Q: What is the starting point, and how does the binder sit on its target? The target is a UPF0149 family protein from an unclassified Mesorhizobium, possibly only one domain of it.
Target sequence: MSAIDDMALSDEALEAWMAIKPAPRPLVRTMSALDGFVTAAVTGPRFADPQDWMCPLMGLPRDALAKGSATDHAVFASVARIHNRINETLFDRPQDYAPRFATKPSGGIDPRPWCQGFHAAINLNIKNGNRYSTSTTPTTACCCRS
Starting binder, 65 residues: MELYRKLLENYKDPKELIEALKELKKQVEDPDDKEVLEVMIKGVKSMDPDKAAIIAKSVVEQLGI

In silico complex, binder last:
């Protein structure tokens, strides 16, 4: 059992935390939307710094990875566990990959929260300096400063 | 439908994946499915092509389209 597994929140606790967090609010507030966001983050720049995506995703200050509360660290561990699971599935067992769609009250699949989370991650990558369109090299990107 | 599934199975080129998703989007009726496909098209343009193809294929399969 990894240290991440020991620290991580249950899905229910993580979803509750996202729903009630005061400003700055997380970019997503459900597990389905979180799954969509993290899925896109796995497919983005190969060496993205967690401070650049995990902190804004959860509405936490950039130094929270080092200096945050125990709850902040549990939240980060929960996100990291999801990221690692998706990344390992895509690399080792791509046939097992499935998006975590929500369920409509009627019982059918609701893809909208997942899609919103996925789209938010794409938009965040654009804000971080146009790396996706100009980076054909895995180790370098032309970071356009604004 | 069968052409689109064959294209999804053999994505090596992001342009081919994008064209397959666009064609599928024309054929689905549910506006939520159309929106998902539109967002996937944007993702393919901006993401690691191999991972984007895996994700797009699974999204399409889970939607049942």
């Amino acid at each position: 059992m990894s240290a991440i597994d020991d620290m991580a929140l249950s899905d229910e606790a993580l979803e509750a935390w996202m729903a009630i967090k005061p400003a700055p609010r997380p970019l997503v507030r459900t597990m389905s939307a979180l799954d969509g966001f993290v899925t896109a983050a796995v497919t983005g720049p190969r060496f993205a710094d967690p401070q650049d995506w995990m902190c804004p995703l959860m509405g936490l200050p950039r130094d929270a990875l080092a200096k945050g509360s125990a709850t902040d660290h549990a939240v980060f561990a929960s996100v990291a566990r999801i990221h690692n699971r998706i990344n390992e599935t895509l690399f080792d067992r791509p046939q097992d990959y499935a998006p975590r769609f929500a369920t409509k009250p009627s019982g059918g699949i609701d893809p909208r929260p997942w899609c919103q989370g996925f789209h938010a991650a794409i938009n965040l990558n654009i804000k971080n300096g146009n790396r996706y369109s100009t980076s054909t090299t895995p180790t370098t990107a032309c970071c356009c400063r604004s | 439908m069968e052409l689109y599934r064959k294209l999804l199975e053999n994505y090596k080129d992001p342009k081919e994946l994008i064209e397959a998703l666009k064609e599928l989007k024309k054929q689905v009726e549910d506006p939520d499915d159309k929106e998902v496909l539109e967002v996937m098209i944007k993702g393919v343009k901006s993401m690691d092509p191999d991972k984007a193809a895996i994700i797009a294929k699974s999204v399409v399969e889970q939607l049942g389209i």

A: Two binder helices and the loop between them do the work. On the third helix, Asp32 pairs its charge with the target's Arg112, while Val36, Val39 and Met40 cover Pro111, Cys115, Trp114 and Phe118. In the loop, Met47 touches Ala40, Thr43 and Ile122, and Asp48 makes a backbone-to-backbone hydrogen bond with Thr43. On the fourth helix, Ile54, Ile55, Ser58, Val59, Gln62 and Leu63 run along a greasy, aromatic surface that includes Leu90, Pro94, Tyr97, Pro99, Phe101 and Trp114. All of this, structures and outcomes alike, is computed from predicted complexes judged at the interface, not measured. Edits are kept only when the prediction improves on the parent sequence.

Q: Take Asp48Leu/Lys51Leu. Asp48 holds Thr43 through its backbone, and Lys51 lies against Thr43. Is binding predicted to be enhanced by this mutant?

A: No, it is predicted to be greatly diminished, so the parent sequence stands. Leu48 keeps the backbone bond and adds Tyr132, and Leu51 adds Phe91, but Ile54 loses Leu90 and Val39 loses His119. Perhaps two polar residues suit this edge better than two greasy ones, though the pair can't be separated.

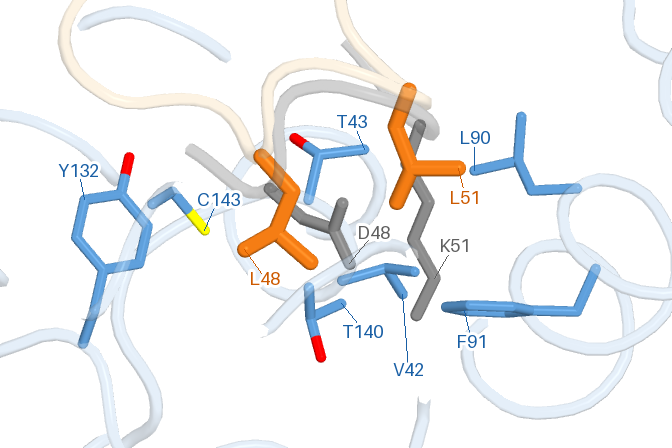
Asp48Leu and Lys51Leu near the target's Thr43, Phe91 and Tyr132, with the old side chains gray, the new ones orange and the target's residues blue. Here and below, any dashes link polar atoms that lie close in one sampled model; some don't hold up in repeat predictions, and the text doesn't count them.

Q: Next, Lys51Asn/Ile55Asp. Lys51 touches Thr43; Ile55 is buried among Thr39, Thr43, Leu90, Tyr97 and Trp114. How is this mutant predicted to bind compared with the parent sequence?

A: Far more weakly. The model no longer places the binder with confidence, so no new contacts can be read. A likely reason is the charge of Asp55, which would sit poorly in such a greasy pocket.

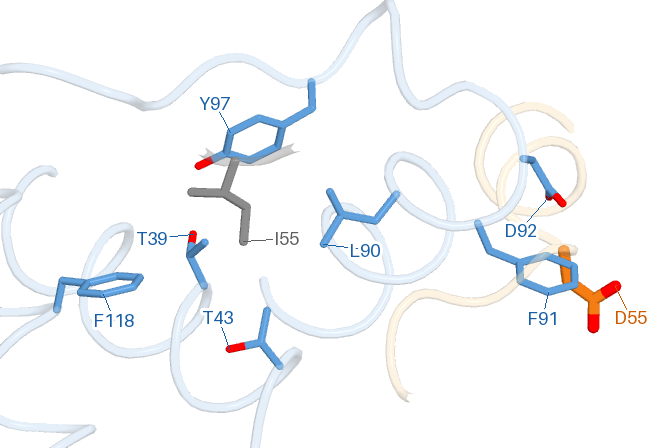
Ile55Asp laid onto the earlier design's pose, beside the target's Leu90, Tyr97 and Phe118.

Q: What is Ile54Tyr/Ser58Phe predicted to do to the interaction? Ile54 covers Leu90 and Pro94, and the Ser58 side chain hydrogen-bonds to the backbone of Tyr97.

A: It loosens it severely. Tyr54 keeps Pro94 but loses Leu90. Phe58 still rests on Tyr97, without the hydrogen bond. Two bulky rings may be more than this stretch can hold, and the result doesn't say which matters more.

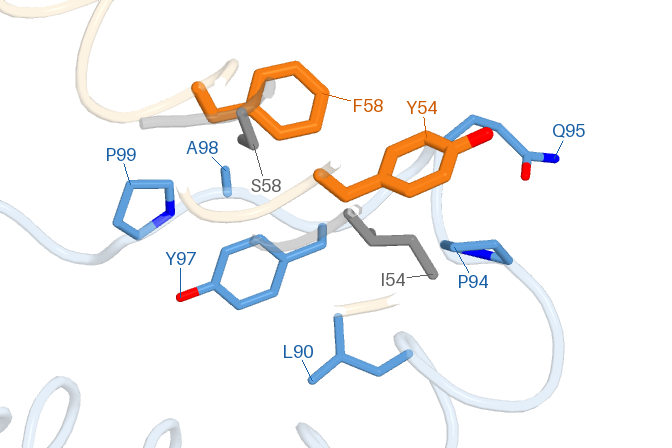
Ile54Tyr and Ser58Phe facing the target's Leu90, Pro94 and Tyr97.

Q: Now Val36Ile/Ile55Val, two small changes among greasy side chains. Val36 touches Pro111 and Cys115, and Ile55 has the pocket already described. Is binding predicted to be enhanced?

A: No, it is predicted to be essentially unaltered, and the parent sequence stays as it was. Ile36 keeps both contacts. Val55 gives up Thr43 but holds Thr39, Leu90, Tyr97 and Trp114. Both edits preserve the greasy character, which probably explains the tie.

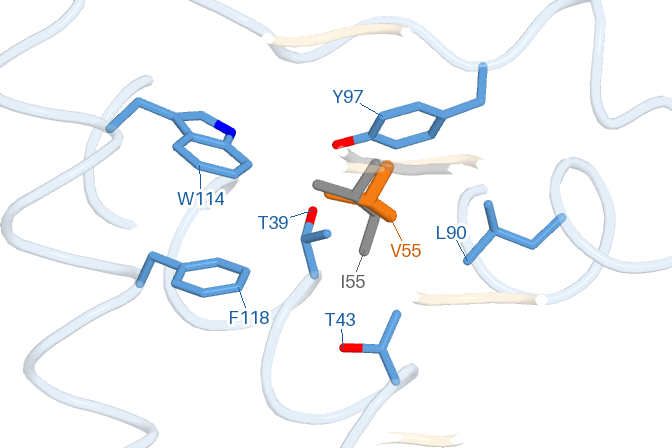
Ile55Val in the pocket formed by the target's Thr39, Leu90, Tyr97 and Trp114.

Q: How does the Met40Phe/Ser58Phe mutant compare in the prediction? Met40 lies on Trp114 and Phe118; Ser58 bonds to the backbone of Tyr97.

A: It binds much more weakly than the parent sequence. The binder has no reliable placement, so the contacts of the new rings are unknown. Added bulk at position 58 is a plausible cause, since phenylalanine there also accompanied the earlier large loss, but Met40Phe could contribute.

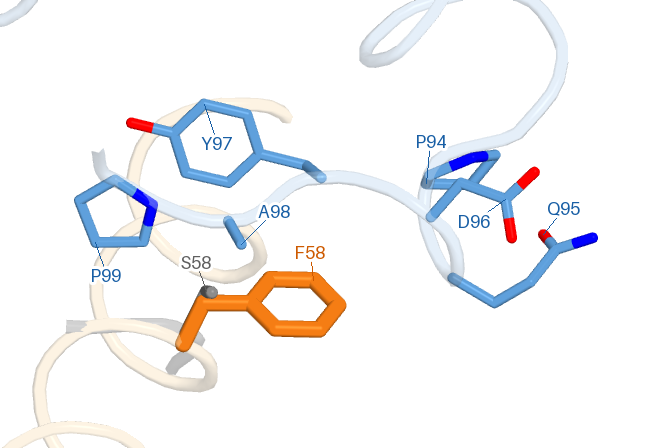
Ser58Phe beside the target's Pro94, Tyr97 and Pro99.

Q: And Asp32Ala/Leu63Phe? Asp32 forms the salt bridge with Arg112, and Leu63 sits on Phe101 and Pro111. What is predicted for the interaction?

A: It is loosened by a wide margin. Ala32 only grazes Arg112, while Phe63 keeps its old contacts and reaches Ile109 too. The lost salt bridge is the clearest candidate, though the larger ring may also be costly.

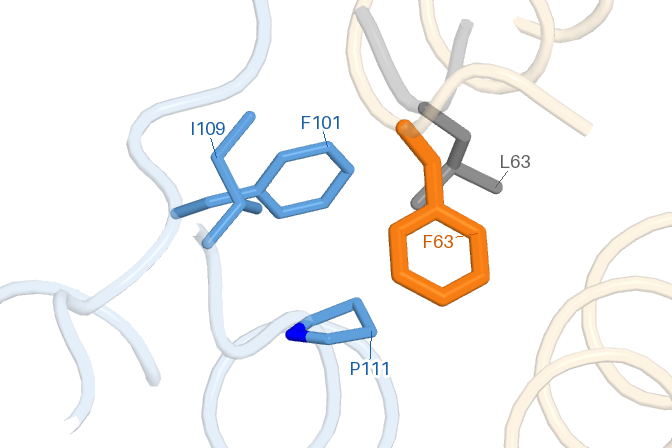
Leu63Phe against the target's Phe101, Ile109 and Pro111.

Q: Ser46Asp/Ile55Leu comes next. Ser46 touches Tyr132, and Ile55 fills its greasy pocket. Is binding predicted to be enhanced by this mutant?

A: No, strongly diminished. Asp46 still touches Tyr132, but Leu55 keeps only Thr39 and Tyr97. Asp48 also loses its backbone bond to Thr43, and Val59 loses Trp114. Leucine is as greasy as isoleucine, so its different shape may be what fits badly, with the new charge at 46 a second possibility.

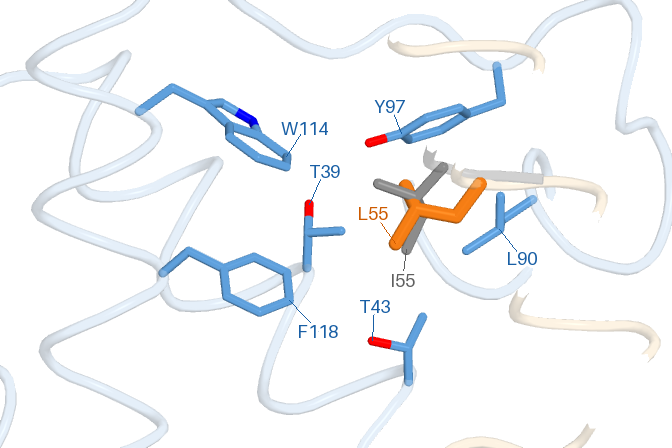
Ile55Leu near the target's Thr39, Leu90, Tyr97 and Trp114.

Q: Describe the prediction for Asp32Met/Val39Tyr. Asp32 pairs with Arg112; Val39 touches Cys115, Phe118 and His119.

A: The mutant binds more weakly than the parent sequence, a plain loss rather than a collapse. Met32 turns to Lys104 and Pro111 without any salt bridge. Tyr39 keeps Cys115 and His119, and its backbone hydrogen-bonds to His119, but Phe118 is lost. Met40 also loses Trp114 and Phe118. The missing charge pair and the thinner greasy contact both fit the result.

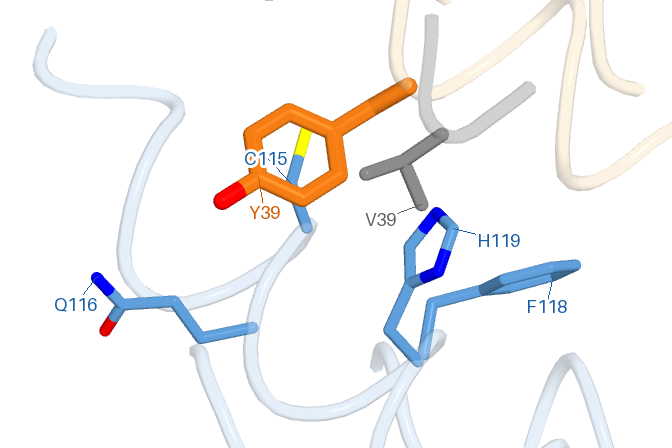
Val39Tyr beside the target's Cys115, Phe118 and His119.

Q: What is Lys51Glu/Ser58Tyr predicted to do? Lys51 touches Thr43, and Ser58 bonds to the backbone of Tyr97.

A: It loosens the interaction drastically, with no trustworthy pose left to examine. The mutant reverses a charge at 51 and puts a large ring at 58. Either could be to blame, and nothing here separates them.

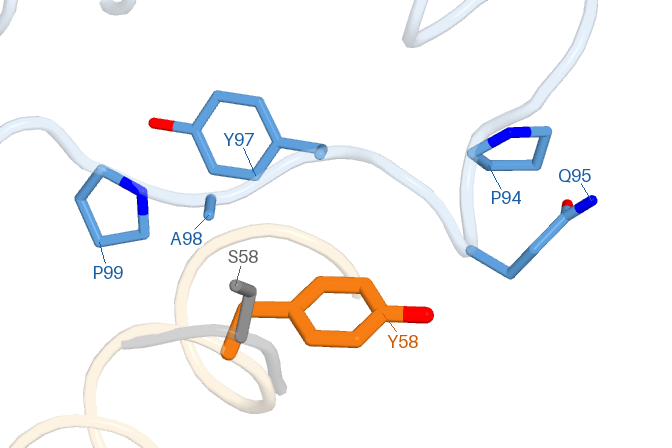
Ser58Tyr close to the target's Pro94, Tyr97 and Pro99.

Q: Consider Met47Gly/Ile55Val. Met47 lies on Ala40, Thr43 and Ile122, and Ile55 is in its usual pocket. Is binding predicted to be enhanced?

A: Yes, enhanced, and both edits carry forward into a new parent sequence. Gly47 makes only marginal contact with Thr43, Gly44 and Tyr132. Val55 again holds Thr39, Leu90, Tyr97 and Trp114, the Lys42 side chain hydrogen-bonds to His119, and Asp48 now touches Tyr132. The loop may benefit from a smaller residue, but the gain belongs to the pair.

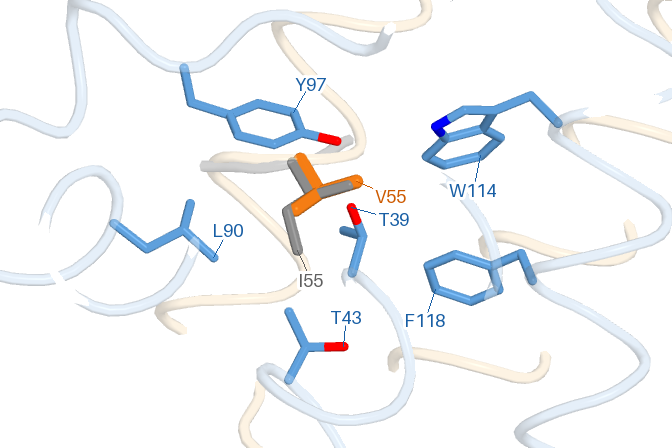
Ile55Val with the target's Thr39, Leu90, Tyr97 and Trp114.

Q: On that new parent sequence, how is Glu35Ile/Ser46Tyr predicted to bind? Glu35 grazes Cys115, and Ser46 lightly touches Pro45, Ile122 and Tyr132.

A: Just about as the parent sequence does, so nothing is adopted. Ile35 finds no lasting contact. Tyr46 settles on Ile122 and Ile126, while Val39 loses His119. Both positions sit at the margin, which may be why they tolerate such different side chains.

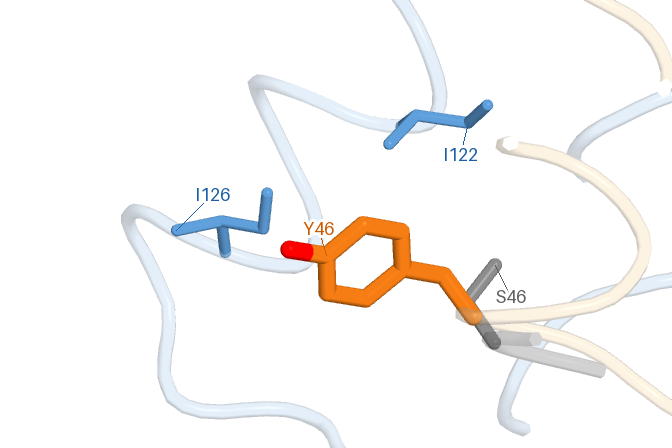
Ser46Tyr against the target's Ile122 and Ile126.

Q: Say what Asp48Glu/Leu63Phe does in the prediction. Asp48 has its backbone bond to Thr43 and touches Tyr132; Leu63 sits on Phe101 and Pro111.

A: It loosens the interaction heavily. Glu48 retains both contacts, and Phe63 again adds Ile109, while Val39 loses His119. Extra contact evidently isn't enough. The bulk of the ring at 63 is a reasonable suspect, but the edit at 48 can't be cleared.

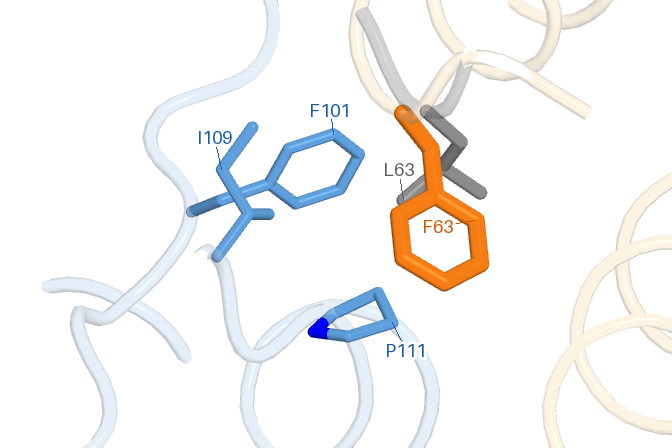
Leu63Phe with the target's Phe101, Ile109 and Pro111.

Q: Is binding predicted to be enhanced by Glu35Arg/Leu63Ile? Glu35 barely reaches Cys115, and Leu63 has the contacts just described.

A: No, essentially unaltered, and the parent sequence remains. The Arg35 side chain hydrogen-bonds to His119, and Ile63 keeps Phe101 and Pro111. Isoleucine matches leucine in size and greasiness, which likely explains why position 63 accepts it.

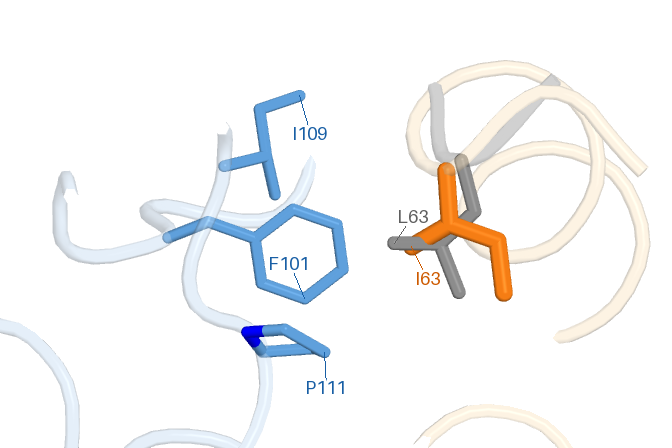
Leu63Ile beside the target's Phe101, Ile109 and Pro111.

Q: How does Gly43Val/Val59Arg compare? Gly43 only brushes Phe118 and Ile122; Val59 is set against Pro99, Phe101 and Trp114.

A: It is predicted to bind far more weakly, and the binder adopts a different pose. Val43 still just brushes the target, and Arg59 has no stable partner there. A positive charge is probably unwelcome in the greasy place that Val59 fills.

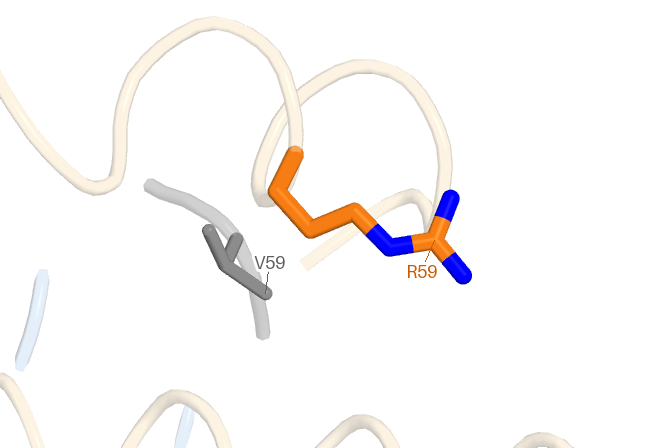
Val59Arg, with the old binder laid onto the new pose and no target residue close enough to be drawn.

Q: What about Asp48Tyr/Gln62Met? Asp48 has its backbone bond to Thr43 and its touch on Tyr132, and Gln62 lies on Pro99 and Phe101.

A: The interaction is predicted to loosen greatly. Tyr48 keeps the backbone bond but loses Tyr132, whereas Met62 keeps both its partners and gains Ala98. These contacts don't account for so large a loss.

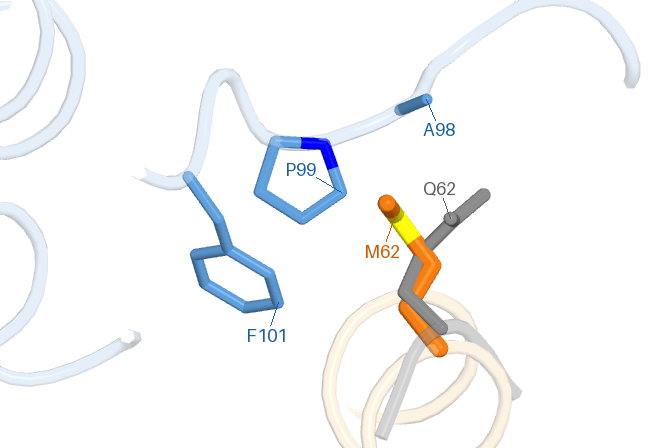
Gln62Met near the target's Ala98, Pro99 and Phe101.

Q: Ile54Thr/Ser58Ala trims two neighbors on the fourth helix. Ile54 covers Leu90 and Pro94; Ser58 touches Tyr97 and bonds to its backbone. Is binding predicted to be enhanced?

A: No, it is predicted to be about the same, so neither edit is kept. Thr54 holds both contacts, and Ala58 still touches Tyr97 without the hydrogen bond. The Gln62 side chain gains one to the backbone of Pro99, which may compensate. Asp32 also comes close to the target's Asp110, a like charge.

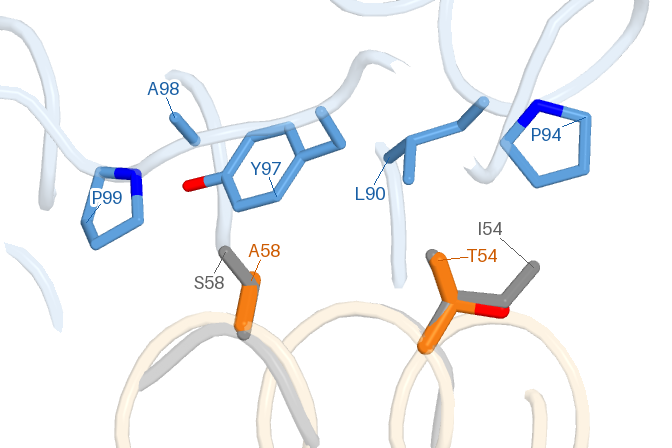
Ile54Thr and Ser58Ala facing the target's Leu90, Pro94 and Tyr97.

Q: Describe how Met40Trp/Gly47Trp is predicted to bind. Met40 covers Trp114 and Phe118, and Gly47 just grazes Thr43, Gly44 and Tyr132.

A: Much more weakly than the parent sequence, with the binder's position too uncertain to read. Two of the largest side chains enter at once, so crowding is the natural guess, at either place or both.

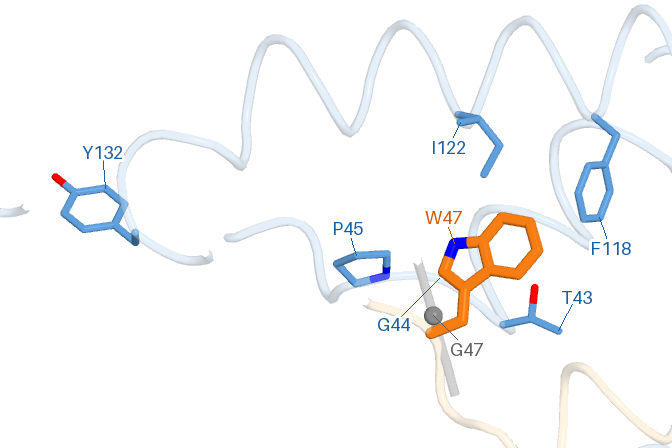
Gly47Trp near the target's Thr43, Ile122 and Tyr132.

Q: What does Val36Ala/Gln62Lys do to the interaction in the prediction? Val36 touches Pro111 and Cys115; Gln62 lies on Pro99 and Phe101.

A: It tightens it, and both edits join the parent sequence. Ala36 merely skims Cys115, while Lys62 keeps Pro99 and Phe101. Asp32 touches Pro111 but sits near the like charge of Asp110, and Val39 loses Cys115 and His119. The contacts don't explain the gain, and the two edits can't be told apart.

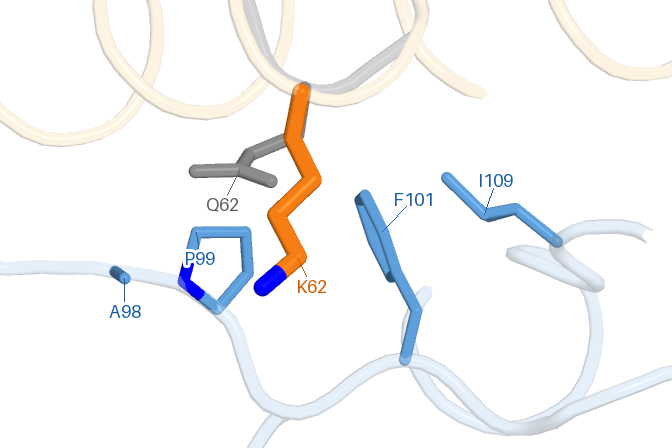
Gln62Lys beside the target's Ala98, Pro99 and Phe101.

Q: From there, is binding predicted to be enhanced by Ala36Trp/Lys62Val? Ala36 barely meets Cys115, and Lys62 lies along Pro99 and Phe101.

A: No, it is severely diminished, and no dependable pose remains. Tryptophan is far bulkier than anything else tried at 36, so crowding there is likely, though the loss of Lys62 may add to it.

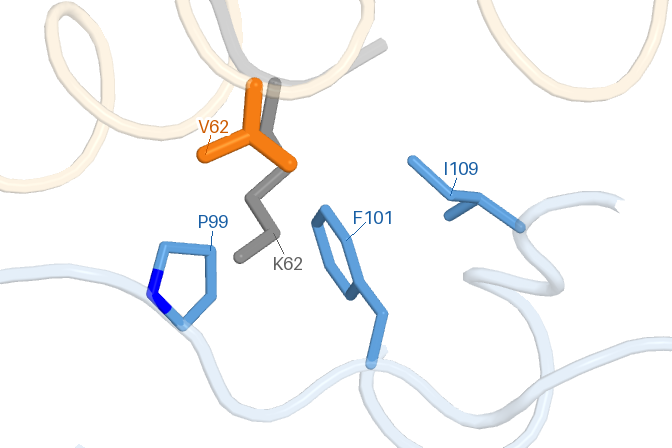
Lys62Val near the target's Pro99, Phe101 and Ile109.

Q: Which design is the best overall, then?

A: The parent sequence that last mutant was compared with. It carries Val36Ala, Met47Gly, Ile55Val and Gln62Lys, and is predicted to bind better than the starting design.
Final binder: MELYRKLLENYKDPKELIEALKELKKQVEDPDDKEALEVMIKGVKSGDPDKAAIVAKSVVEKLGI

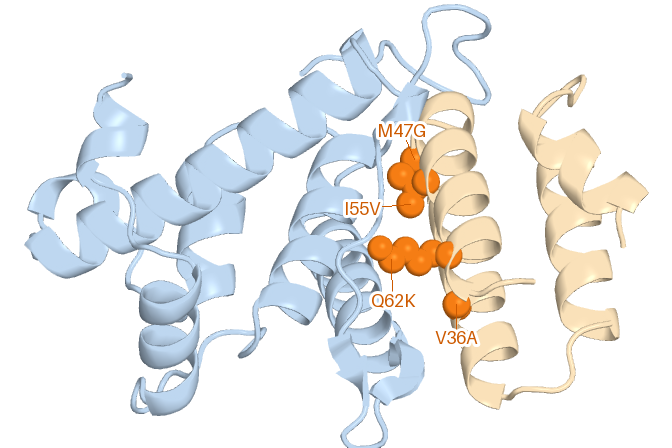
The whole final complex, with the target pale blue, the binder pale orange and the side chains that differ from the start shown as orange spheres.

Q: What does this target want from a binder?

A: The predictions favor a trim, greasy fourth helix. Position 55 wants valine or isoleucine against Leu90, Tyr97 and Trp114; leucine and aspartate both came with large losses. Position 59 does well with valine, and arginine there is best avoided. Position 63 accepts leucine or isoleucine, while phenylalanine appeared in two large losses. Position 58 favors something small, serine or alanine, over an aromatic ring. Position 54 tolerates isoleucine or threonine. At 62, lysine is in the best design, though its own share of the gain is unknown.

On the third helix, keeping Asp32 near Arg112 looks wise, as both replacements came with losses. Met40 suits Trp114 and Phe118, and neither aromatic replacement was tolerated in its pair. Position 36 takes small or medium greasy residues, not tryptophan. In the loop, glycine at 47 is favored over tryptophan, and Asp48 and Lys51 are safest left alone, since every mutant that changed them fell sharply, always with another edit present. Positions 35 and 46 are more forgiving, though Ser46Asp was part of a losing pair. Above all, more contact doesn't guarantee a better prediction: fit and matching chemistry seem to count for more.